# Reading a Binder Interface: What Suits This Clostridium Target?

The target is UPF0102 protein SAMN04488528_102349 from Clostridium.

Target sequence: MKQHFNKSIGFYGESLACTILKSNGYKLLERNFSCKFGEIDIIALKDHILCFIEVKTRTSSKYGFPCESINYYKQKKLGRLAQFYVIKKGLTNHFLRFDALEIFLNSIDNNYDFNLIENAIYF

Starting binder, a 65-residue minibinder: EDDYFSEEELEELEETNEYYSKLARRLRRELRRASPKERERLRQELRFLEFLLRFFEEDVREAQQ

Backbone model:
Amino acid sequence: MKQHFNKSIGFYGESLACTILKSNGYKLLERNFSCKFGEIDIIALKDHILCFIEVKTRTSSKYGFPCESINYYKQKKLGRLAQFYVIKKGLTNHFLRFDALEIFLNSIDNNYDFNLIENAIYF
Amino acid sequence: EDDYFSEEELEELEETNEYYSKLARRLRRELRRASPKERERLRQELRFLEFLLRFFEEDVREAQQ
Repeated sequence: MKQHFNKSIGFYGESLACTILKSNGYKLLERNFSCKFGEIDIIALKDHILCFIEVKTRTSSKYGFPCESINYYKQKKLGRLAQFYVIKKGLTNHFLRFDALEIFLNSIDNNYDFNLIENAIYF
Repeated sequence: EDDYFSEEELEELEETNEYYSKLARRLRRELRRASPKERERLRQELRFLEFLLRFFEEDVREAQQ
């Protein structure tokens, strides 16, 4: 499949992620936040918790869920990004959390399923 | 600096991490009184705060070299 198709799925997945998160009580603050320490797909508030959310969009139903500890370098990158965001926005009075959202797109009929994991990264 | 905080950012983080230290101590006290359901949530939050604090110490040490 060509580059255009992949961009369309990514864009649709991001729009869908925002809809899913809002329906699940998240108040979105940032989309596609980028800084010198890296990138995160969505930053949002839920129940006074500042959530940093990775979104994965898939076109197959195969399992690819990262419930396990990630490597130390990725943890460091995410930690630095979170601290950077906190000082830039003055959000020092919130607990911090890393969540993951998997979206499974059915390529035949554009139906979808999702899996939203709070505390997706075990420290 | 691409991979590191600037001196001003480290100063701002120092205050933030003092707050997180105090919060971690408070959460440890609350953990002793918590119900079983609250206890697991408090442990997760405390683990993350401790990770961030350890991380800050590493960045400070690197900046002092």

Every structure and every outcome below is computed, not measured in a laboratory, so "better" and "worse" refer to predicted binding only.

## 1. D3P

The template is always the best-ranked design so far; here it is the starting design. How would you describe the impact of D3P, in the loop before helix 1, on binding?

Result: Strongly negative, most likely, by prediction. In the template, the backbone of binder D3 hydrogen-bonds to target R80. The variant has no reliably modelled complex, so what P3 does instead can't be read. Proline's rigid ring may suit this loop poorly in this particular template. The template stays as it was.

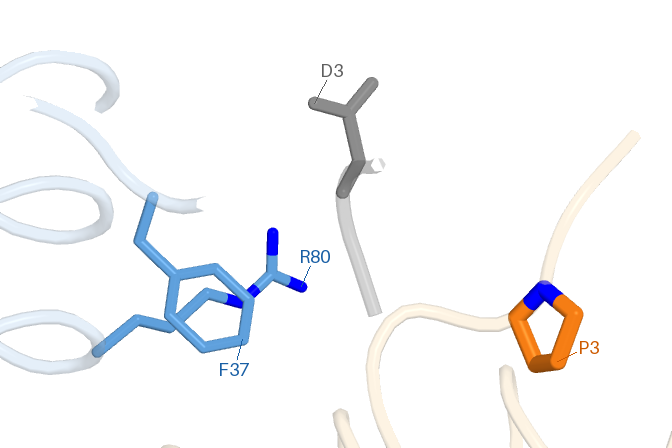
Close-up of D3P laid onto the earlier pose, with the old side chain in gray, the new one in orange and target residues F37 and R80 in blue. Throughout, dashed lines are the polar contacts of just the one model drawn; the text counts only contacts that most of the models share.

## 2. E9Q/F55H/D59A

E9 sits in helix 1 of the binder, F55 and D59 in helix 2. Would changing all three together make the binder better?

Result: Probably not; it is predicted to look worse. In the template, E9 forms a salt bridge with target K36 and rests against I87. F55 lies against K76, G79 and R80, and D59 forms a salt bridge with R80. The variant's complex is not modelled with confidence, so the new contacts are unknown. Q9 and A59 carry no charge, so neither can keep its salt bridge, which may contribute. The three mutations came together, so the blame can't be divided, and none is kept.

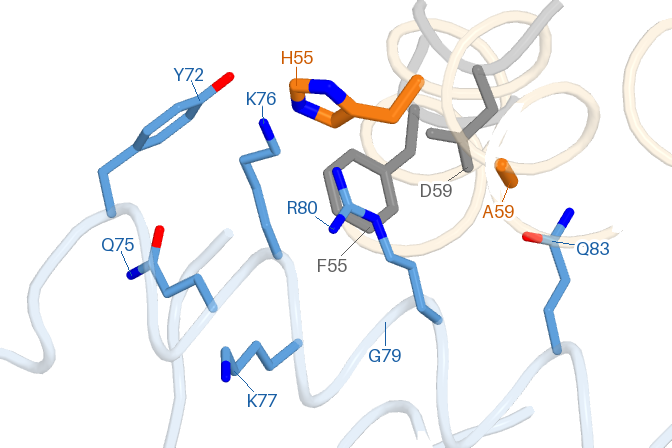
Close-up of F55H and D59A, with target residues including Y72, K76, G79 and R80.

## 3. Y20W

Tell me whether Y20W, in helix 1, affects how the binder binds the target.

Result: It seems to: predicted binding weakens by a large margin. Y20 of the template rests against target L96. Tryptophan is also aromatic but larger, and the space beside L96 may not accept the extra bulk. That is only an inference, because the variant yields no dependable pose to check it against. Y20 remains in the template.

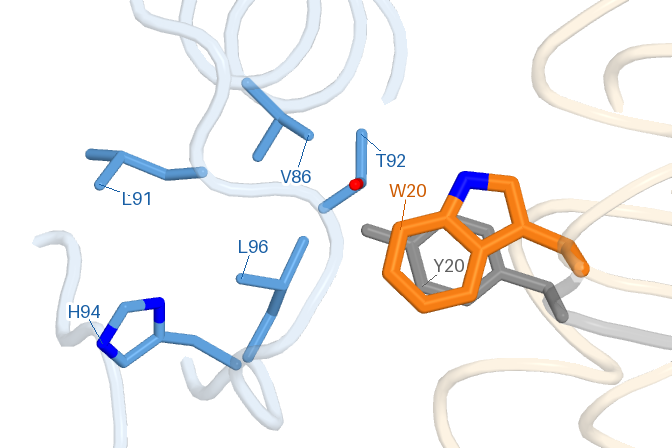
Close-up of Y20W, with target residues including V86, T92 and L96.

## 4. D3L/L13E/E45F

This variant changes the early loop (D3), helix 1 (L13) and helix 2 (E45). Would it leave the binder binding the target any differently from the template?

Result: Yes, more weakly, according to the prediction. In the template, D3 offers its backbone hydrogen bond to target R80, L13 nestles against Q83 and I87, and E45 makes only marginal contact with F95. The new contacts can't be assigned with confidence. One plausible problem is L13E, which sets a charged side chain where a greasy one met I87, but the variant doesn't isolate it. All three mutations are dropped.

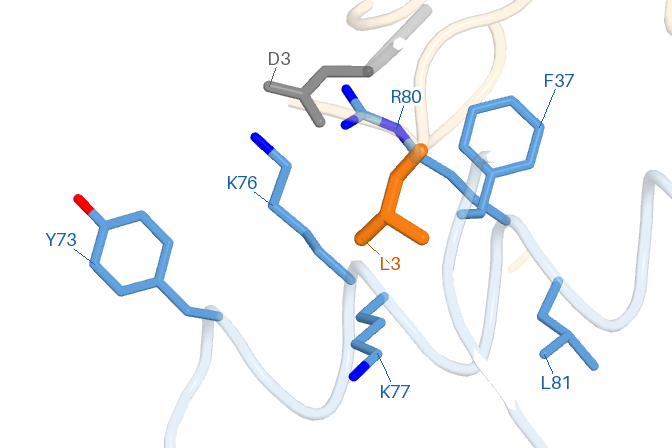
Close-up of D3L laid onto the earlier pose, with target residues including F37, Y73 and R80.

## 5. E45W/F48W/F51E

All three positions lie in helix 2. Should I prioritize this combination when choosing which binders to make?

Result: No, deprioritize it; predicted binding falls sharply. Template F48 sits among target residues L96, F98 and F123, while F51 touches Q75 and F123. E45 has only a faint contact with F95. No trustworthy pose shows what replaces these contacts. F51E swaps an aromatic ring for a negative charge near F123, a likely handicap, though the two added tryptophans could matter just as much. The template is unchanged.

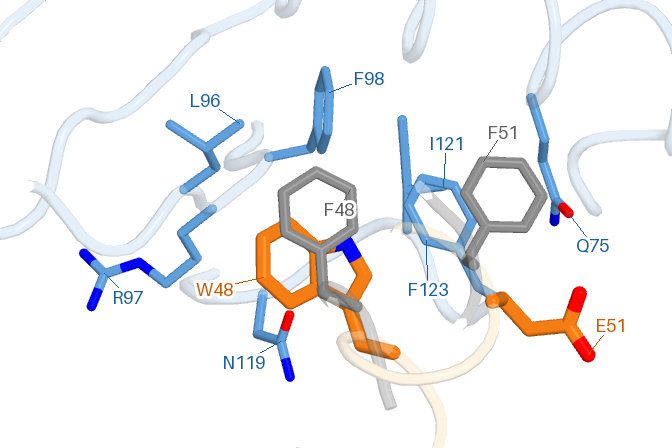
Close-up of F48W and F51E, with target residues including Q75, L96, F98 and F123.

## 6. E58I

E58 is in helix 2. Is E58I a gain-of-affinity substitution?

Result: No, it is predicted to reduce affinity. In the template, E58 hydrogen-bonds to target Y72 and forms a salt bridge with K76. The variant's own contacts are uncertain, but an isoleucine side chain can make neither interaction. Since this is the only mutation, the loss of that polar pairing is a reasonable explanation. E58 stays.

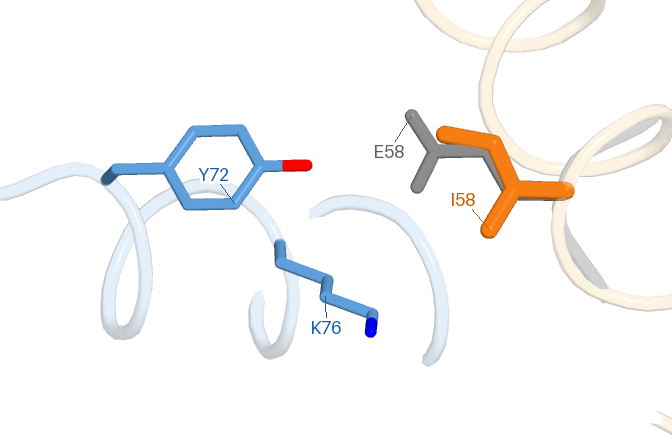
Close-up of E58I, with target residues Y72 and K76.

## 7. L13D

L13 lies in helix 1. How would you describe the impact of L13D on binding?

Result: Negative, most likely, and the predicted drop is large. L13 of the template packs against target Q83 and I87. Aspartate is shorter and negatively charged, a poor partner for the greasy I87, which may be why the prediction falls. No firm pose exists to confirm it. This time the position is tested alone, and the outcome agrees with the earlier combination that carried L13E. L13 is retained.

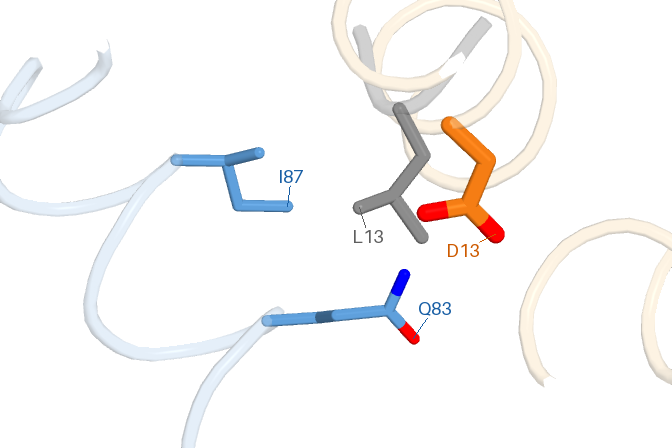
Close-up of L13D laid onto the earlier pose, with target residues Q83 and I87.

## 8. E9N/L52I/F55Y

E9 is in helix 1; L52 and F55 are in helix 2. Would this trio make the binder better?

Result: Probably not; it is predicted to look far worse. In the template, E9 holds its salt bridge with target K36 and leans on I87, L52 lies against G79 and Q83, and F55 covers K76, G79 and R80. The complex can't be placed confidently after the change. Uncharged N9 can't maintain the salt bridge, which may hurt, as may either of the other mutations. Nothing is carried forward.

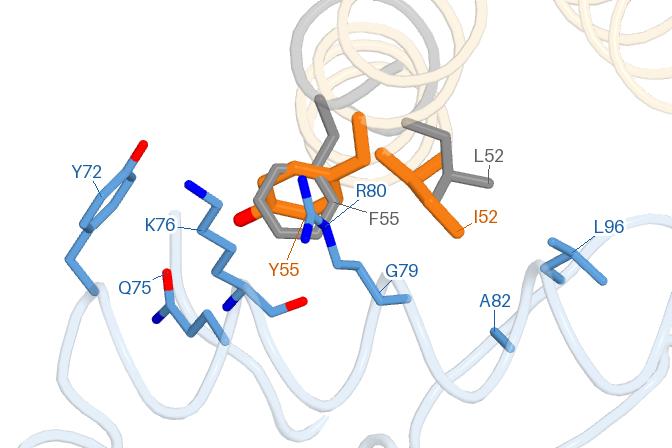
Close-up of F55Y and L52I, with target residues including Y72, K76, G79, R80 and L96.

## 9. F48V

Tell me whether F48V, in helix 2, affects how the binder binds the target.

Result: It seems to: predicted binding improves by a large margin. F48 touches target L96, F98 and F123; V48 keeps L96 and F98 but gives up F123. Elsewhere, binder Q44 gains a hydrogen bond to N119, the backbone of L52 gains one to Q83, and F55 moves onto Y72 while leaving R80. The smaller valine may fit this greasy patch with less crowding, which would also agree with the poor showing of the combination containing F48W. F48V enters the template.

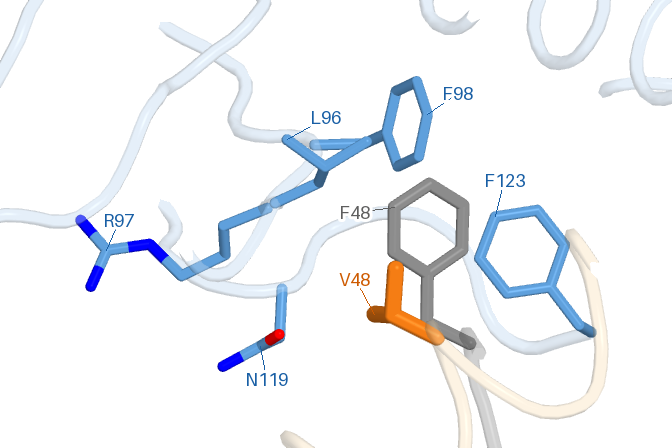
Close-up of F48V, with target residues including L96, F98, N119 and F123.

## 10. D2M/F5M/R47H

D2 and F5 are in the early loop, R47 in helix 2. Would these mutations leave the binder binding the target any differently from the template?

Result: Yes, far more weakly, by prediction. D2 has no lasting contact with the target in the template. F5 sits against target F37, R80 and F84, and R47 lies on Y122. The variant's contacts can't be resolved. Methionine is greasy but lacks the aromatic ring that F5 presents to F37 and F84, a possible cause that this combination can't prove. The template keeps D2, F5 and R47.

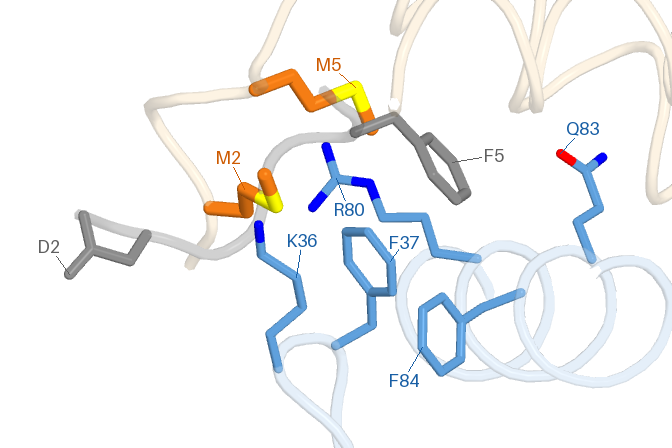
Close-up of F5M and D2M, with target residues including K36, F37, R80 and F84.

## 11. F5Y/E9V/L23Y

F5 is in the early loop; E9 and L23 are in helix 1. Should I prioritize this variant when choosing which binders to make?

Result: No, deprioritize it; binding is predicted to fall steeply. F5 rests on target F37, R80 and F84. E9 pairs with K36 and touches F84 and I87, while L23 lies against F95. No credible pose shows the replacements at work. V9 can't form a salt bridge with K36, a plausible cost, but the effects of Y5 and Y23 can't be separated from it. All three mutations are discarded.

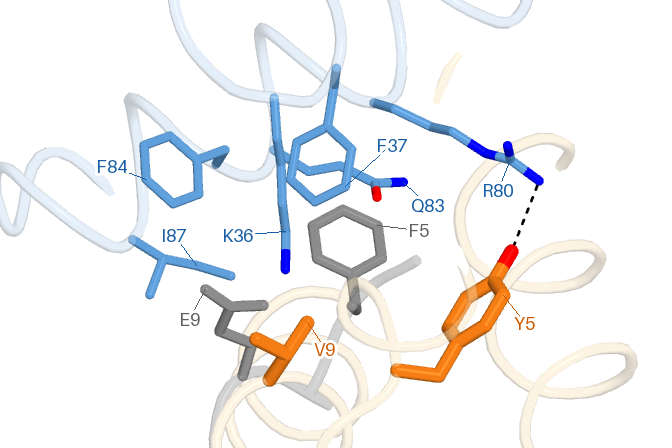
Close-up of F5Y and E9V, with target residues including K36, F37, R80, F84 and I87.

## 12. Y19K

Y19 is in helix 1. Is Y19K a gain-of-affinity substitution?

Result: Yes, affinity is predicted to improve, and plainly so. Template Y19 merely rests against target N93, whereas K19 hydrogen-bonds to both T92 and N93. Those two target residues are polar, so a side chain able to hydrogen-bond may suit them better than an aromatic ring lying alongside. As the only mutation here, Y19K can take the credit. It joins F48V in the template.

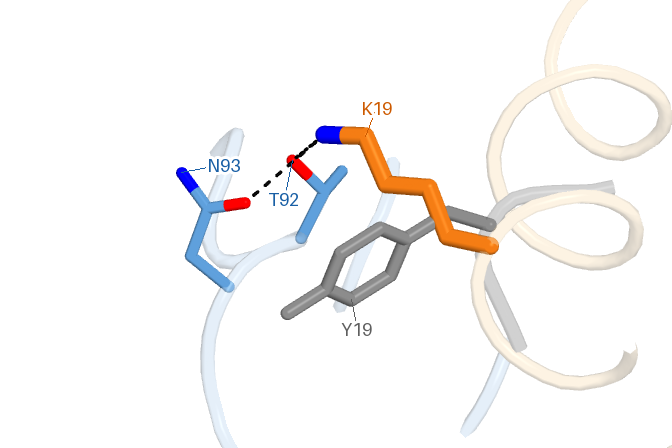
Close-up of Y19K, with target residues T92 and N93.

## 13. F5V/L23M/R47V

F5 is in the early loop, L23 in helix 1 and R47 in helix 2. How would you describe the impact of this combination on binding?

Result: Negative, most likely, in the prediction. F5 contacts target F37, R80 and F84, but V5 has no steady contact at all. M23 still covers F95, as L23 did, and V47 rests on F123, which R47 only brushed. The whole pose shifts: the backbone hydrogen bonds from D3 to R80 and from Y4 to K36 disappear, along with D3's contact with F37. New contacts from Y20 to T92, V48 to F123 and L49 to F95 don't compensate. Valine's small side chain may be too short a reach for F5's role, though the mutations are not separated. None is kept.

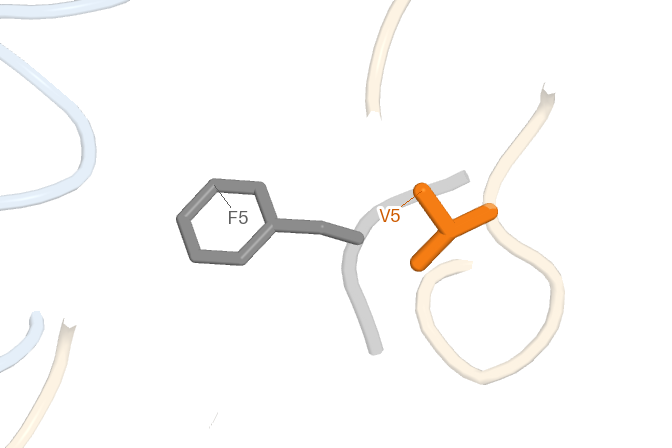
Close-up of F5V with the old binder laid onto the new pose; no target residue is close enough to be drawn.

## 14. S6Q

S6 is in the early loop. Would S6Q make the binder better?

Result: Probably not; it is predicted to look worse. S6 has only a glancing contact with target K36, and Q6 has no steady one. The more visible losses are elsewhere: D3 leaves F37, and E9 no longer rests on F84 or I87. The bulkier glutamine may disturb the loop, but the contacts don't show how. S6 stays in the template.

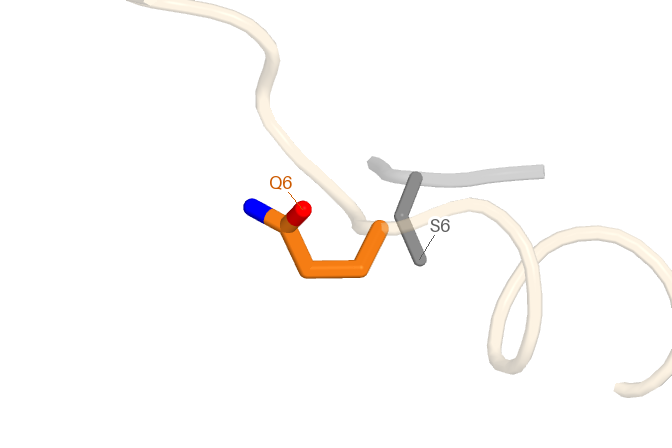
Close-up of S6Q with the old binder laid onto the new pose; no target residue is close enough to be drawn.

## 15. D2E/D3P/F55L

D2 and D3 are in the early loop, F55 in helix 2. Tell me whether this combination affects how the binder binds the target.

Result: It seems to: predicted binding plainly improves. Neither D2 nor E2 has a steady contact. D3 touched target K36 and F37 and made a backbone hydrogen bond to R80; P3 shows none of these. L55 keeps K76 but exchanges Y72 and Q75 for G79 and R80. Y4 gains F37, R47 gains Y122 and V48 gains F123, while E9 loses F84, E45 loses F95 and F51 loses G79. This mixed ledger doesn't say which mutation helps. Notably, D3P fared badly alone in the starting design, so its effect appears to depend on its surroundings. All three mutations are carried forward.

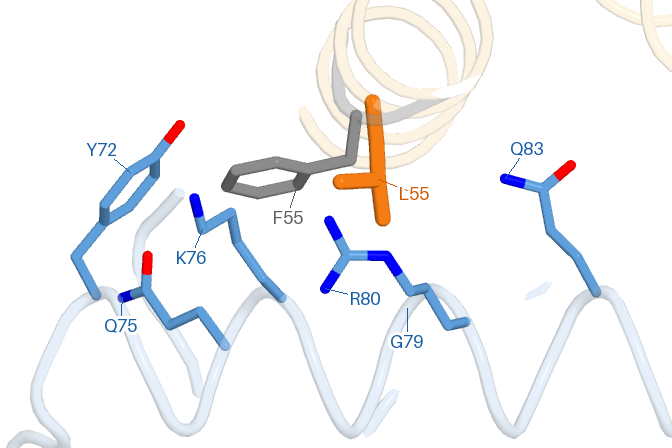
Close-up of F55L, with target residues including Y72, K76, G79 and R80.

## 16. T16V/L23M/V60Y

T16 and L23 are in helix 1, V60 in helix 2. Would this variant leave the binder binding the target any differently from the template?

Result: Yes, more strongly, by a plain predicted margin. T16 rests on target T92; V16 keeps that contact and adds V86. M23 stays against F95, just as L23 did, and position 60 has no steady contact before or after. P3 now touches K36 and F37, and R47 reaches F123, while Y4 lets go of F37 and R80. Greasy V16 is a natural match for V86, but the combination doesn't prove it is the source of the gain. All three mutations join the template.

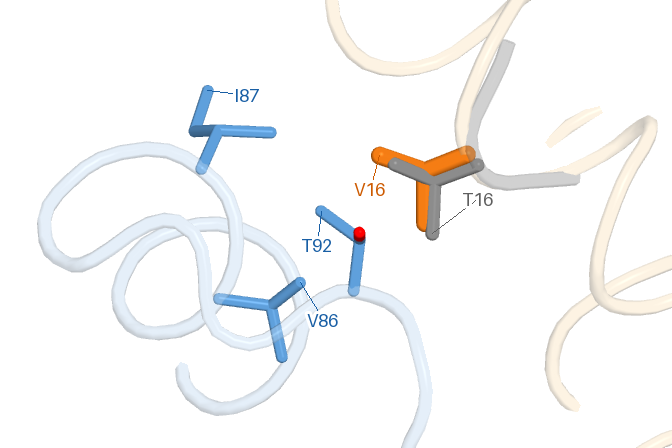
Close-up of T16V, with target residues V86, I87 and T92.

## The final design

The last variant is the best design overall, predicted to bind far better than the start. It carries D2E, D3P, T16V, Y19K, L23M, F48V, F55L and V60Y.

Final binder sequence: EEPYFSEEELEELEEVNEKYSKMARRLRRELRRASPKERERLRQELRVLEFLLRLFEEDYREAQQ

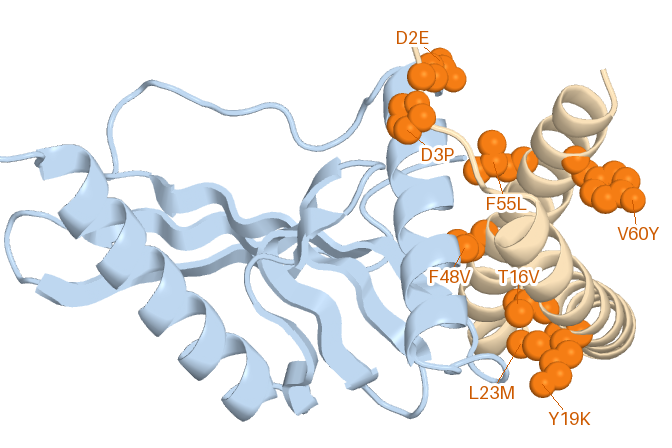
The whole final complex, with the target in pale blue, the binder in pale orange and the side chains that differ from the start as orange spheres.

## What this target wants from a binder

The predictions favor a greasy helix 1 face with polar contacts at its edges. L13 should stay greasy against target Q83 and I87: aspartate fails there alone, and glutamate fails in a combination. Y20 beside L96 is better left alone than enlarged to tryptophan. At position 19, lysine suits polar T92 and N93. Valine at 16 and methionine at 23 look acceptable, but methionine appears in both a losing and a winning combination, so it earns no separate credit.

On helix 2, position 48 favors compact valine near L96, F98 and F123. E58 is worth keeping for its hydrogen bond to Y72. Leucine at 55 works within a winning combination, whereas histidine and tyrosine appear only in losing ones.

Charge matters near the target's basic residues. E9 facing K36 and D59 facing R80 are sensible to keep, although their replacements were tested only in combinations. The same caution applies to F5, which lies against F37, R80 and F84: methionine, tyrosine and valine all appear in losing variants, never alone.

Avoid acidic side chains at position 13, and be wary of one at 51, where the evidence is a single combination. In the early loop, S6Q is unfavorable, while proline at 3 depends on the rest of the design.